# Mutating a nanobody against a lactose/cellobiose transporter subunit

The target was subunit IIA of a PTS lactose/cellobiose transporter from Lacticaseibacillus. Its site was a helical surface mixing hydrophobic and polar side chains.

Target sequence: MSEDEINKVSMQIILHAGDARNQISDALEKIGDQKFEAATNLLTAAQENIKKAHEAQTNTIQAAAQGTEIPYSVLFSHAQDTLMTIMSEMNIAKQLIRLFKRVDFKEE

Starting nanobody: EVQLVESGGGLVQAGGSLRLSCAASGSISSANFIGWYRQAPGKQRVVVASISSSGSIIYSNSVKGRFTISRDNAKNTVYLQMNSLKPEDTAVYYCWLESKRGFNYWGQGTQVTVSS

Modelled complex:
Amino acid sequence: MSEDEINKVSMQIILHAGDARNQISDALEKIGDQKFEAATNLLTAAQENIKKAHEAQTNTIQAAAQGTEIPYSVLFSHAQDTLMTIMSEMNIAKQLIRLFKRVDFKEE
Amino acid sequence: EVQLVESGGGLVQAGGSLRLSCAASGSISSANFIGWYRQAPGKQRVVVASISSSGSIIYSNSVKGRFTISRDNAKNTVYLQMNSLKPEDTAVYYCWLESKRGFNYWGQGTQVTVSS
């Protein structure tokens, strides 16, 4: 795998992971406003971005496992860290929807 | 929150040049990355060029030697000088910034159309 190829993969992961992070942040705002359907829709969109980023990461890992030489890349490491942290944020946001739906909010 | 506004797109003949500008509402010097992505009709948005906080620059091979990314931190502006344009460069060009906290900020996009 060339340096250009790993850089392109890394920037593609960063693009999709970052867009997912934005959507998750927006969903958290909707949860706070008790707009759970809007929050769920945003998390569904974030999941599509996570899927695209994860496919790019998985394809690279599979190439390495099949003996393709992958150059060391700090950029790829940043991309993977970004994706993994955002997947954790997604899981937490989903749990917050479940939790906040059980709570009876009263504005008094 | 950072707002990004692109300018400089348009219609140009093959072999021509355009200069894109992107003005940021806040400091770009602390961002992890700032740069340009493009999206051709029916295709995924893909990187064109980026500058990291340390000043490292990445170009897609398809634009190396033809495009030059630069920034002016005092003006919070990033530029893309596009030379020797080809019809395959036709796309919506998006200014992009990743904040140091990992959030993406996108401009609205500027259309670049390269006629043969």
């Amino acid at each position: 795998m060339s340096e250009d190829e790993i850089n392109k993969v890394s920037m593609q992961i960063i693009l999709h992971a970052g867009d997912a992070r934005n959507q998750i942040s927006d969903a958290l705002e909707k949860i706070g406003d008790q707009k759970f359907e809007a929050a769920t829709n945003l998390l569904t969109a974030a999941q599509e971005n996570i899927k695209k980023a994860h496919e790019a990461q998985t394809n690279t890992i599979q190439a390495a496992a099949q003996g393709t030489e992958i150059p060391y890349s700090v950029l790829f490491s940043h991309a993977q860290d970004t994706l993994m942290t955002i997947m954790s944020e997604m899981n937490i946001a989903k749990q917050l929807i479940r939790l906040f739906k059980r709570v009876d909010f009263k504005e008094e | 929150e950072v707002q990004l506004v692109e300018s400089g797109g348009g219609l140009v003949q093959a072999g021509g040049s355009l200069r894109l500008s992107c003005a940021a509402s806040g400091s770009i010097s602390s961002a992890n990355f700032i740069g340009w992505y493009r999206q051709a009709p029916g295709k995924q948005r893909v990187v064109v060029a980026s500058i990291s906080s340390s000043g490292s620059i990445i170009y897609s091979n398809s634009v190396k030697g033809r495009f030059t990314i630069s920034r002016d931190n005092a003006k919070n502006t990033v530029y893309l000088q596009m030379n020797s344009l080809k019809p395959e460069d036709t796309a919506v060009y998006y200014c992009w910034l990743e904040s140091k906290r990992g959030f993406n900020y996108w401009g609205q996009g500027t259309q670049v159309t390269v006629s043969s």

The structures and changes in binding described here were all predicted, never measured. Numbering runs sequentially along each chain, without an antibody scheme.

Initially, nanobody framework residues covered target Met11 and Leu15, CDR1 reached target Leu75 and His78, and CDR3 ran along target Gly18 to Ser25. Every mutation was in the nanobody, and each trial was built on and compared with the baseline, the best design so far.

## Trial 1

Valine in place of Ile34, with phenylalanine in place of Ser50, ranked far better and became the baseline. In CDR2, Ser50 had only grazed target Met11, whereas Phe50 packed against it. Position 34 made no lasting target contact either way. Aromatic rings suit methionine's flexible, nonpolar side chain, though this pairing could not apportion the credit.

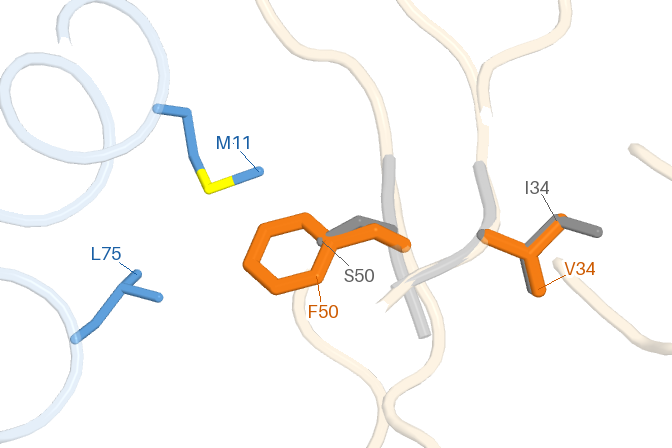
Phe50 and Val34 with target Met11 and Leu75, showing old side chains in gray, new ones in orange and target residues in blue. Here and below, any dashes link polar atoms that lie close in one sampled model; the discussion ignores those that don't recur across predictions.

## Trial 2

Glycine in place of Ser30 ranked about the same and was not kept. Neither residue at this CDR1 position engaged the target steadily.

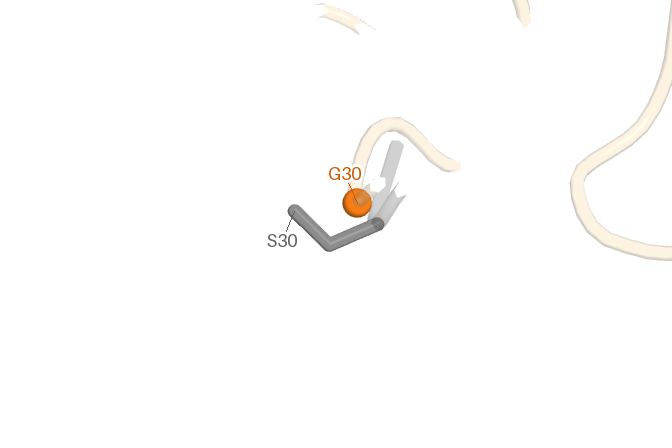
Glycine in place of Ser30, with no target residue close enough to draw.

## Trial 3

Restoring serine in place of Phe50 ranked far worse. Packing on target Met11 dwindled to a graze, and new contacts from nanobody Ile58 to target Asn7 and Leu75 did not compensate. Since Val34 remained, this pointed to the ring as the source of the earlier gain.

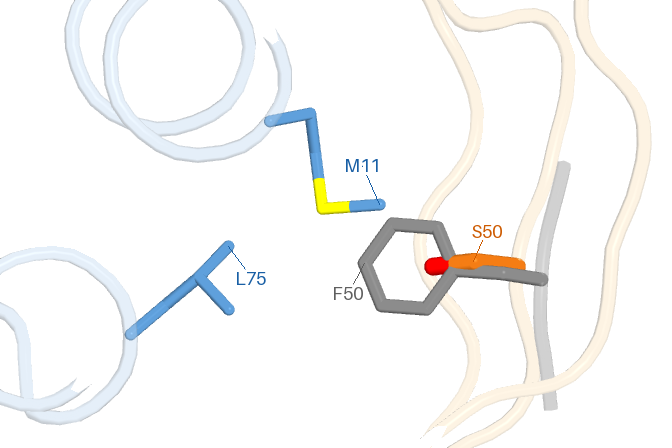
Serine in place of Phe50, with target Met11 and Leu75.

## Trial 4

The design ranked worse with isoleucine in place of Tyr59 and arginine in place of Phe103. Position 59 stayed marginal to target Asp4. In CDR3, Phe103 had lain against target Arg21, Asn22 and Ser25; arginine hydrogen-bonded to the latter two but stopped packing on Ser25. A positive charge beside Arg21 may have been unfavorable, though neither mutation was isolated.

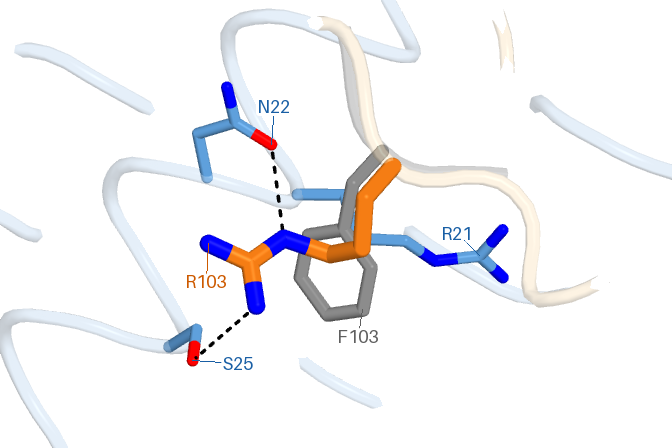
Arginine in place of Phe103, with target Arg21, Asn22 and Ser25.

## Trial 5

Asparagine in place of Glu98 ranked better and joined the baseline. This CDR3 residue gave up a hydrogen bond to target His78 and merely brushed target Ile14 and Gly18. Nanobody Phe33 gained packing on Ile14, while Tyr37 lost its packing on target Met11. Perhaps burying a charge here had cost more than the hydrogen bond returned.

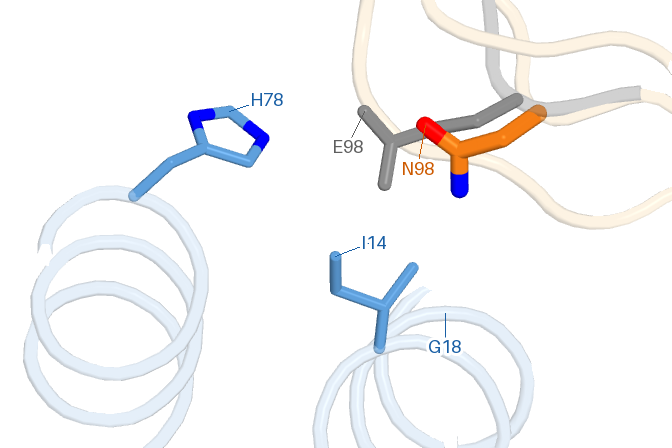
Asparagine in place of Glu98, with target Ile14, Gly18 and His78.

## Trial 6

Leucine in place of Phe33, plus threonine in place of Ile58, ranked far worse. Phe33 had spanned target Ile14, Leu75 and His78; leucine lost His78 and picked up Met11. Thr58 packed on target Lys8 instead of skimming Asn7 and Leu75.

Nanobody Lys64 gained a salt bridge to target Asp4, but Tyr37 and Arg45 lost hydrogen bonds to the target, suggesting a shifted fit.

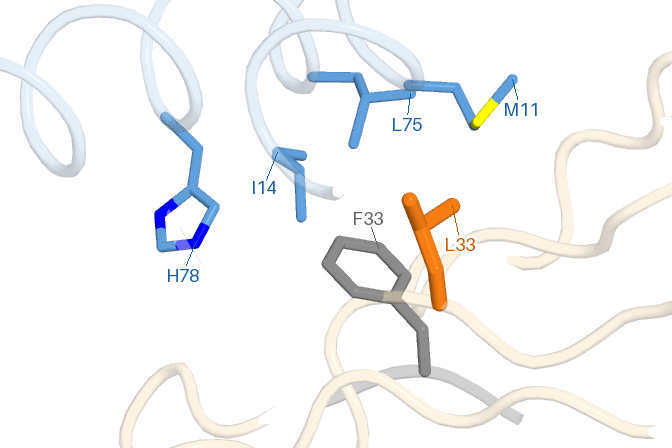
Leucine in place of Phe33, with target Met11, Ile14, Leu75 and His78.

## Trial 7

With methionine in place of Phe33 and threonine in place of Asn104, the design ranked far worse. It could not be docked reliably, so its contacts were unknown. Asn104, in CDR3, had packed on target Gly18 and hydrogen-bonded to Asp19, Asn22 and the Leu15 backbone. Disturbing either that network or the Phe33 packing could have been responsible.

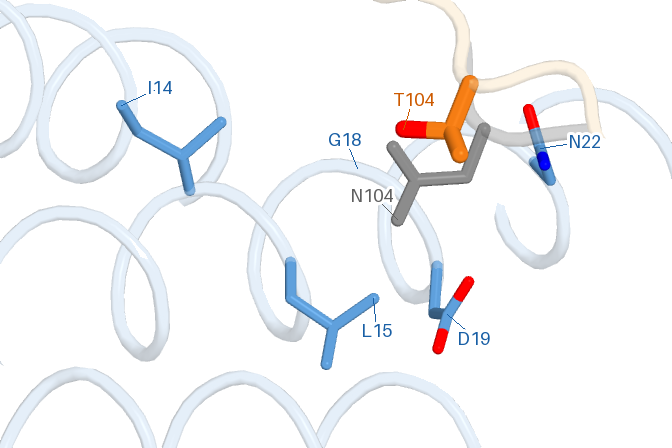
Threonine in place of Asn104, with target Ile14, Leu15, Gly18, Asp19 and Asn22.

## Trial 8

Asparagine in place of Tyr59 left the ranking essentially unchanged and was dropped. Both residues sat at the fringe of target Asp4. This tolerance hinted that Arg103 had been the costlier mutation in trial 4.

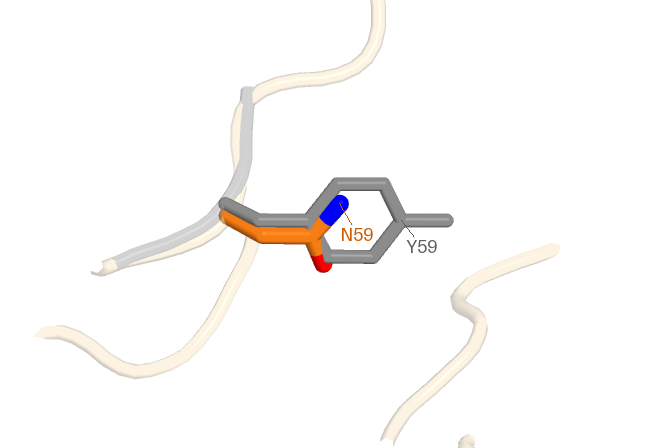
Asparagine in place of Tyr59, with no target residue near enough to show.

## Trial 9

Glutamate in place of Asn104 ranked far worse. No dependable binding arrangement emerged. Glutamate is longer, lacks asparagine's side-chain hydrogen-bond donor and would bring negative charge near target Asp19, all plausible liabilities.

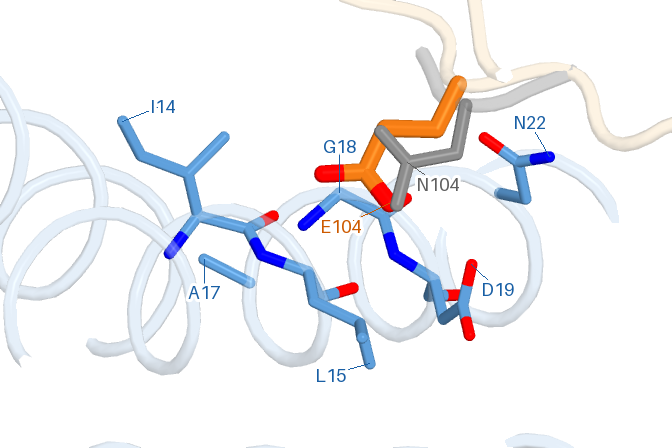
Glutamate in place of Asn104, overlaid on the earlier pose with target Ile14, Leu15, Ala17, Gly18, Asp19 and Asn22.

## Trial 10

Tyrosine in place of Gly102 ranked level with the baseline, which stayed. Glycine had lightly touched target Gly18 and Arg21, while tyrosine reached Thr82. CDR3 apparently had room for a ring here, but the added contact brought no predicted benefit.

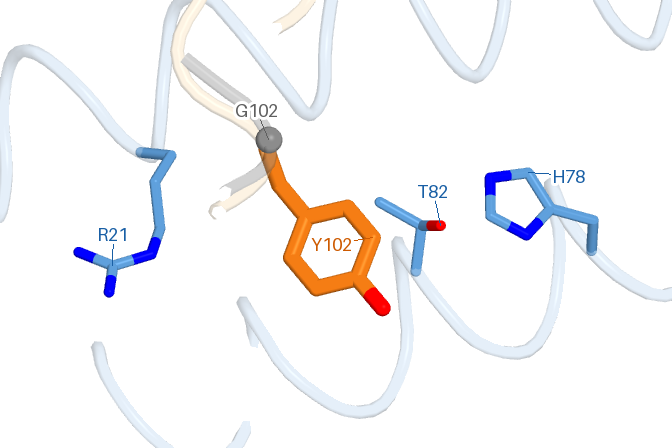
Tyrosine in place of Gly102, with target Arg21, His78 and Thr82.

## Trial 11

Tryptophan in place of Phe33, serine in place of Tyr59, glutamate in place of Arg101 and arginine in place of Phe103 together ranked far worse. Trp33 packed on target Met11, abandoning Ile14, Leu75 and His78. Arg103 hydrogen-bonded to target Asn22 and Ser25 but lost the packing on Arg21 and Ser25.

Glu101 kept the backbone hydrogen bond to target Arg21, and position 59 remained peripheral, making positions 33 and 103 the likelier causes.

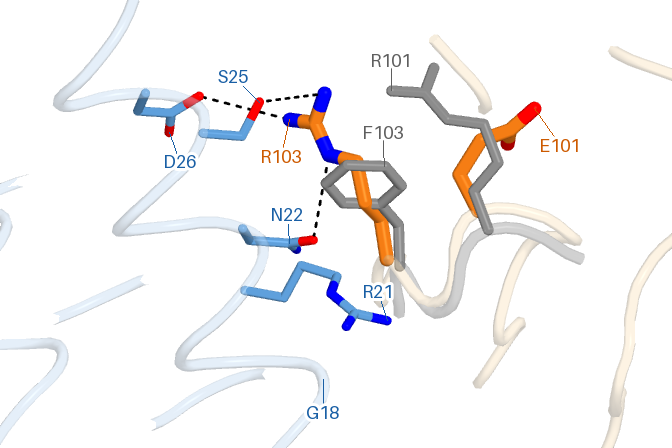
Arg103 and Glu101 with target Gly18, Arg21, Asn22, Ser25 and Asp26.

## Trial 12

Tyrosine in place of Ile58, combined with arginine in place of Asn98, ranked far worse. Both original residues had touched the target only lightly, and the variant's placement was uncertain. A long, charged side chain near target Ile14 might have fitted poorly, but so might a ring at 58.

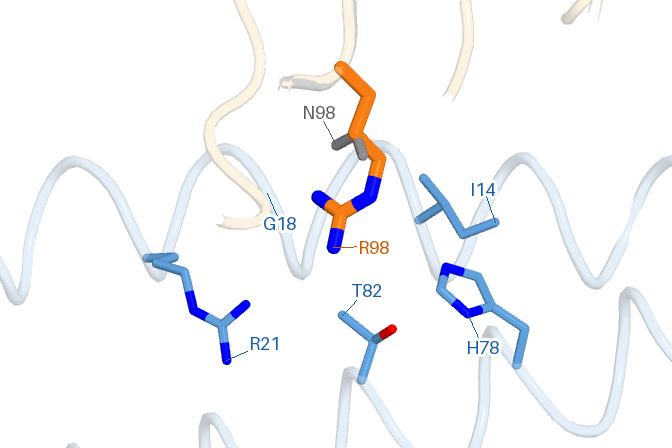
Arginine in place of Asn98, overlaid on the earlier pose with target Ile14, Gly18, Arg21, His78 and Thr82.

## Trial 13

Glycine in place of Ser30, aspartate in place of Ser52, arginine in place of Lys100 and histidine in place of Arg101 ranked better, and all entered the baseline. Positions 30, 52 and 100 had no persistent target contacts before or after, and His101 preserved the backbone hydrogen bond to target Arg21. The contacts did not explain the gain.

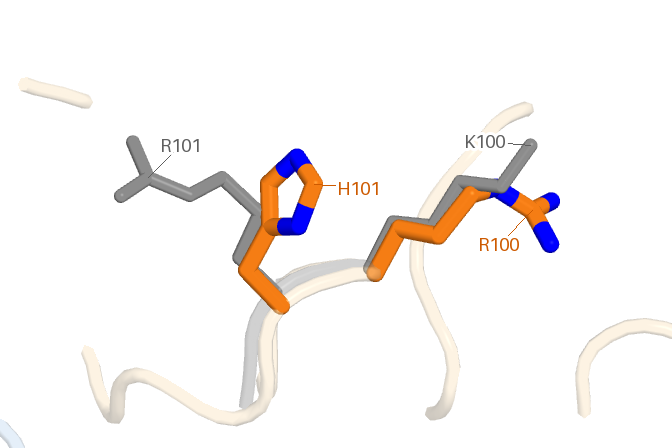
His101 and Arg100, with no target residue within drawing range.

## Trial 14

Tryptophan in place of Phe33, tyrosine in place of Phe50, valine in place of Ile58 and phenylalanine in place of Asn104 ranked far worse. The modelled complex was unreliable. Phe104 could not have made asparagine's side-chain hydrogen bonds, but the rings facing target Leu75 and Met11 had changed too, leaving the cause open.

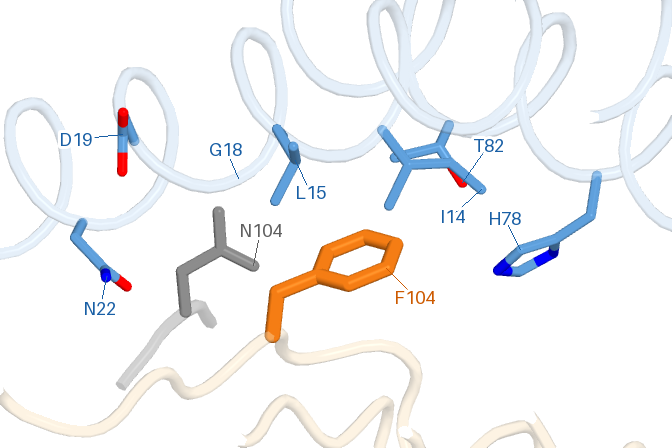
Phenylalanine in place of Asn104, with target Ile14, Leu15, Gly18, Asp19, Asn22, His78 and Thr82.

## Trial 15

On its own, leucine in place of Phe33 ranked far worse. It kept target Ile14 and added Met11 but lost Leu75 and His78. Nanobody Phe50 and Asn32 picked up those two, respectively, without rescuing the design. Spanning this patch seemed to require phenylalanine's particular size and flat shape.

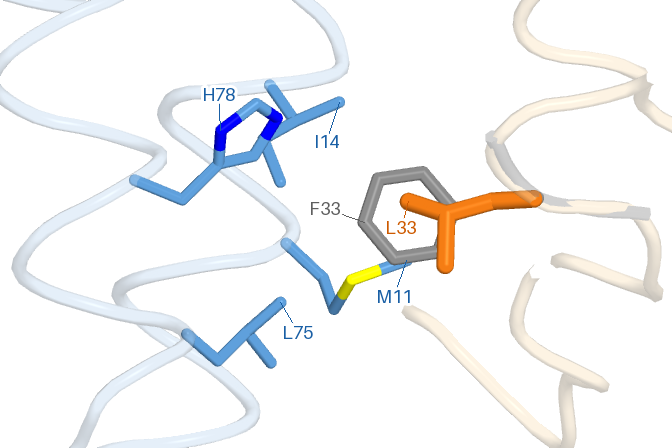
Leucine in place of Phe33, with target Met11, Ile14, Leu75 and His78.

## Trial 16

The design ranked far worse with aspartate in place of Asn104. Its position on the target could not be established. Aspartate nearly matches asparagine in shape, so the likely problem was chemical: a carboxylate cannot donate hydrogen bonds to the target's Leu15 backbone or Asp19, and would repel the latter.

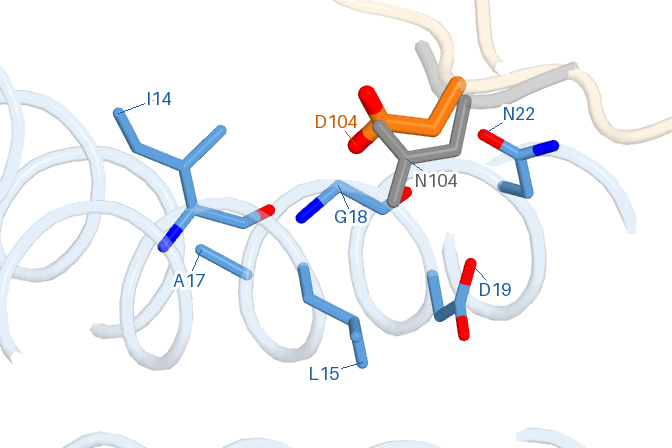
Aspartate in place of Asn104, overlaid on the earlier pose with target Ile14, Leu15, Ala17, Gly18, Asp19 and Asn22.

## Trial 17

Serine in place of Phe33, with tryptophan in place of Phe50, ranked far worse. No trustworthy complex resulted. Serine was probably too small to bridge target Ile14, Leu75 and His78, and tryptophan's own effect beside Met11 could not be separated.

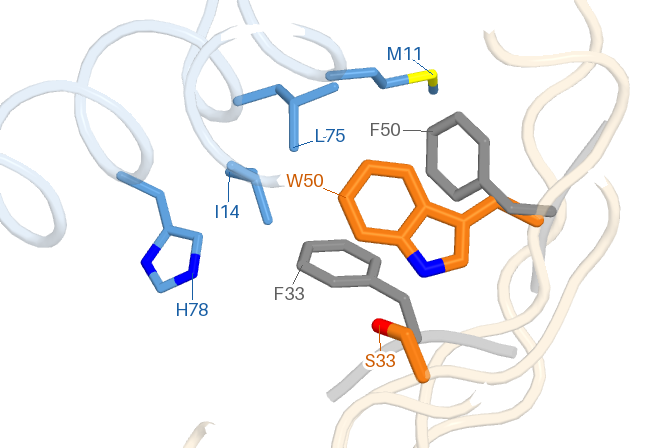
Trp50 and Ser33 with target Met11, Ile14, Leu75 and His78.

## Trial 18

Serine in place of Phe50 ranked about the same this time, and Phe50 stayed. As in trial 3, packing on target Met11 faded and nanobody Ile58 settled against target Asn7. The contacts did not account for the different outcome; mutations adopted since then may have made the ring less necessary.

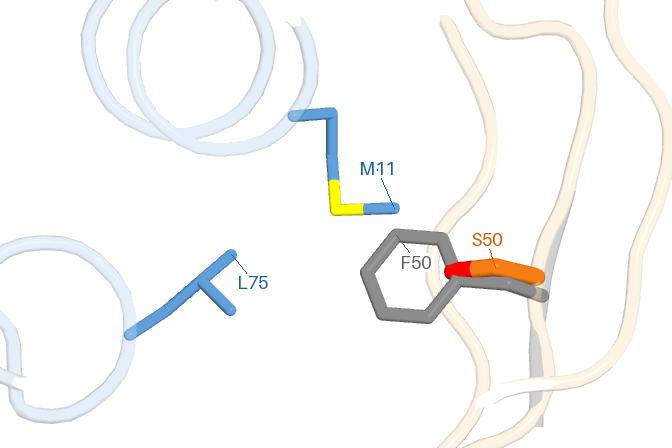
Serine in place of Phe50, beside target Met11 and Leu75.

## Trial 19

Tryptophan in place of Ile58, with proline in place of Phe103, ranked far worse. Trp58 packed on target Asn7, which isoleucine had only skimmed. Pro103 retained target Arg21 and Asn22 but lost Ser25. Proline may have distorted CDR3 beside Asn104, though either mutation could have contributed.

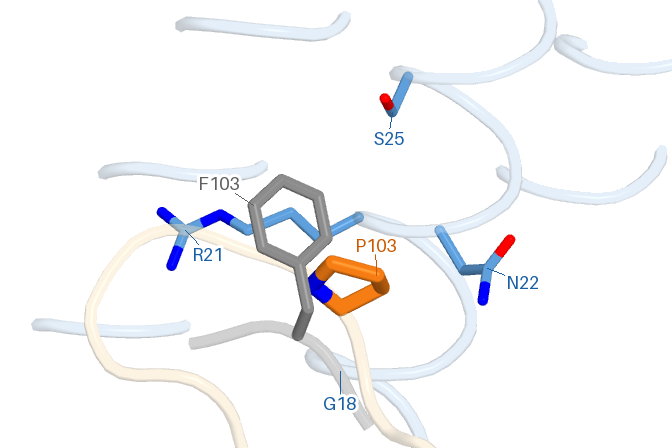
Proline in place of Phe103, with target Gly18, Arg21, Asn22 and Ser25.

## What the predictions favored

The best design came from trial 13. It carried Gly30, Val34, Phe50, Asp52, Asn98, Arg100 and His101, and ranked far better than the start, with a confidently modelled interface.

Final nanobody: EVQLVESGGGLVQAGGSLRLSCAASGSISGANFVGWYRQAPGKQRVVVAFIDSSGSIIYSNSVKGRFTISRDNAKNTVYLQMNSLKPEDTAVYYCWLNSRHGFNYWGQGTQVTVSS

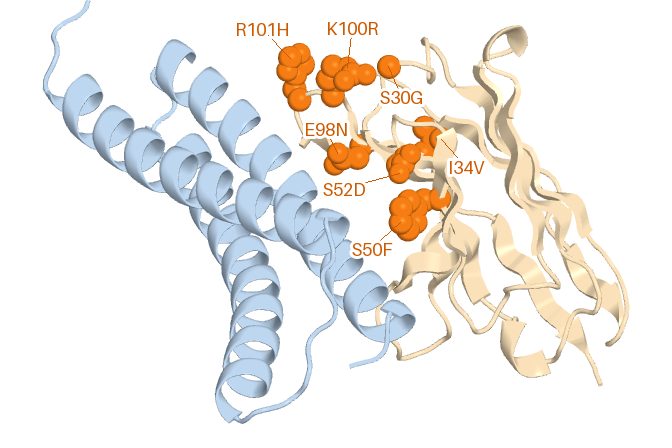
The final complex, with the target pale blue, the nanobody pale orange and side chains differing from the start as orange spheres.

The predictions favored phenylalanine at nanobody position 33, spanning target Ile14, Leu75 and His78, and asparagine at 104, donating hydrogen bonds to the target's Leu15 backbone and Asp19. Phe50 on target Met11 helped greatly at first but mattered little later. Neutral asparagine beat glutamate at 98, and Phe103 appeared to suit target Arg21, Asn22 and Ser25, although it was never mutated alone.

Nanobody Tyr37, Arg45, Val47, Trp96 and Trp106 covered the target's Met11, Ile14 and Leu15 patch, and Asn61 held target Asp4; none was varied. Positions 30, 59 and 102 tolerated the single mutations tried. The predictions argued against acidic residues at 104, against replacing Phe33 and, less directly, against trading the Phe103 ring for arginine or proline.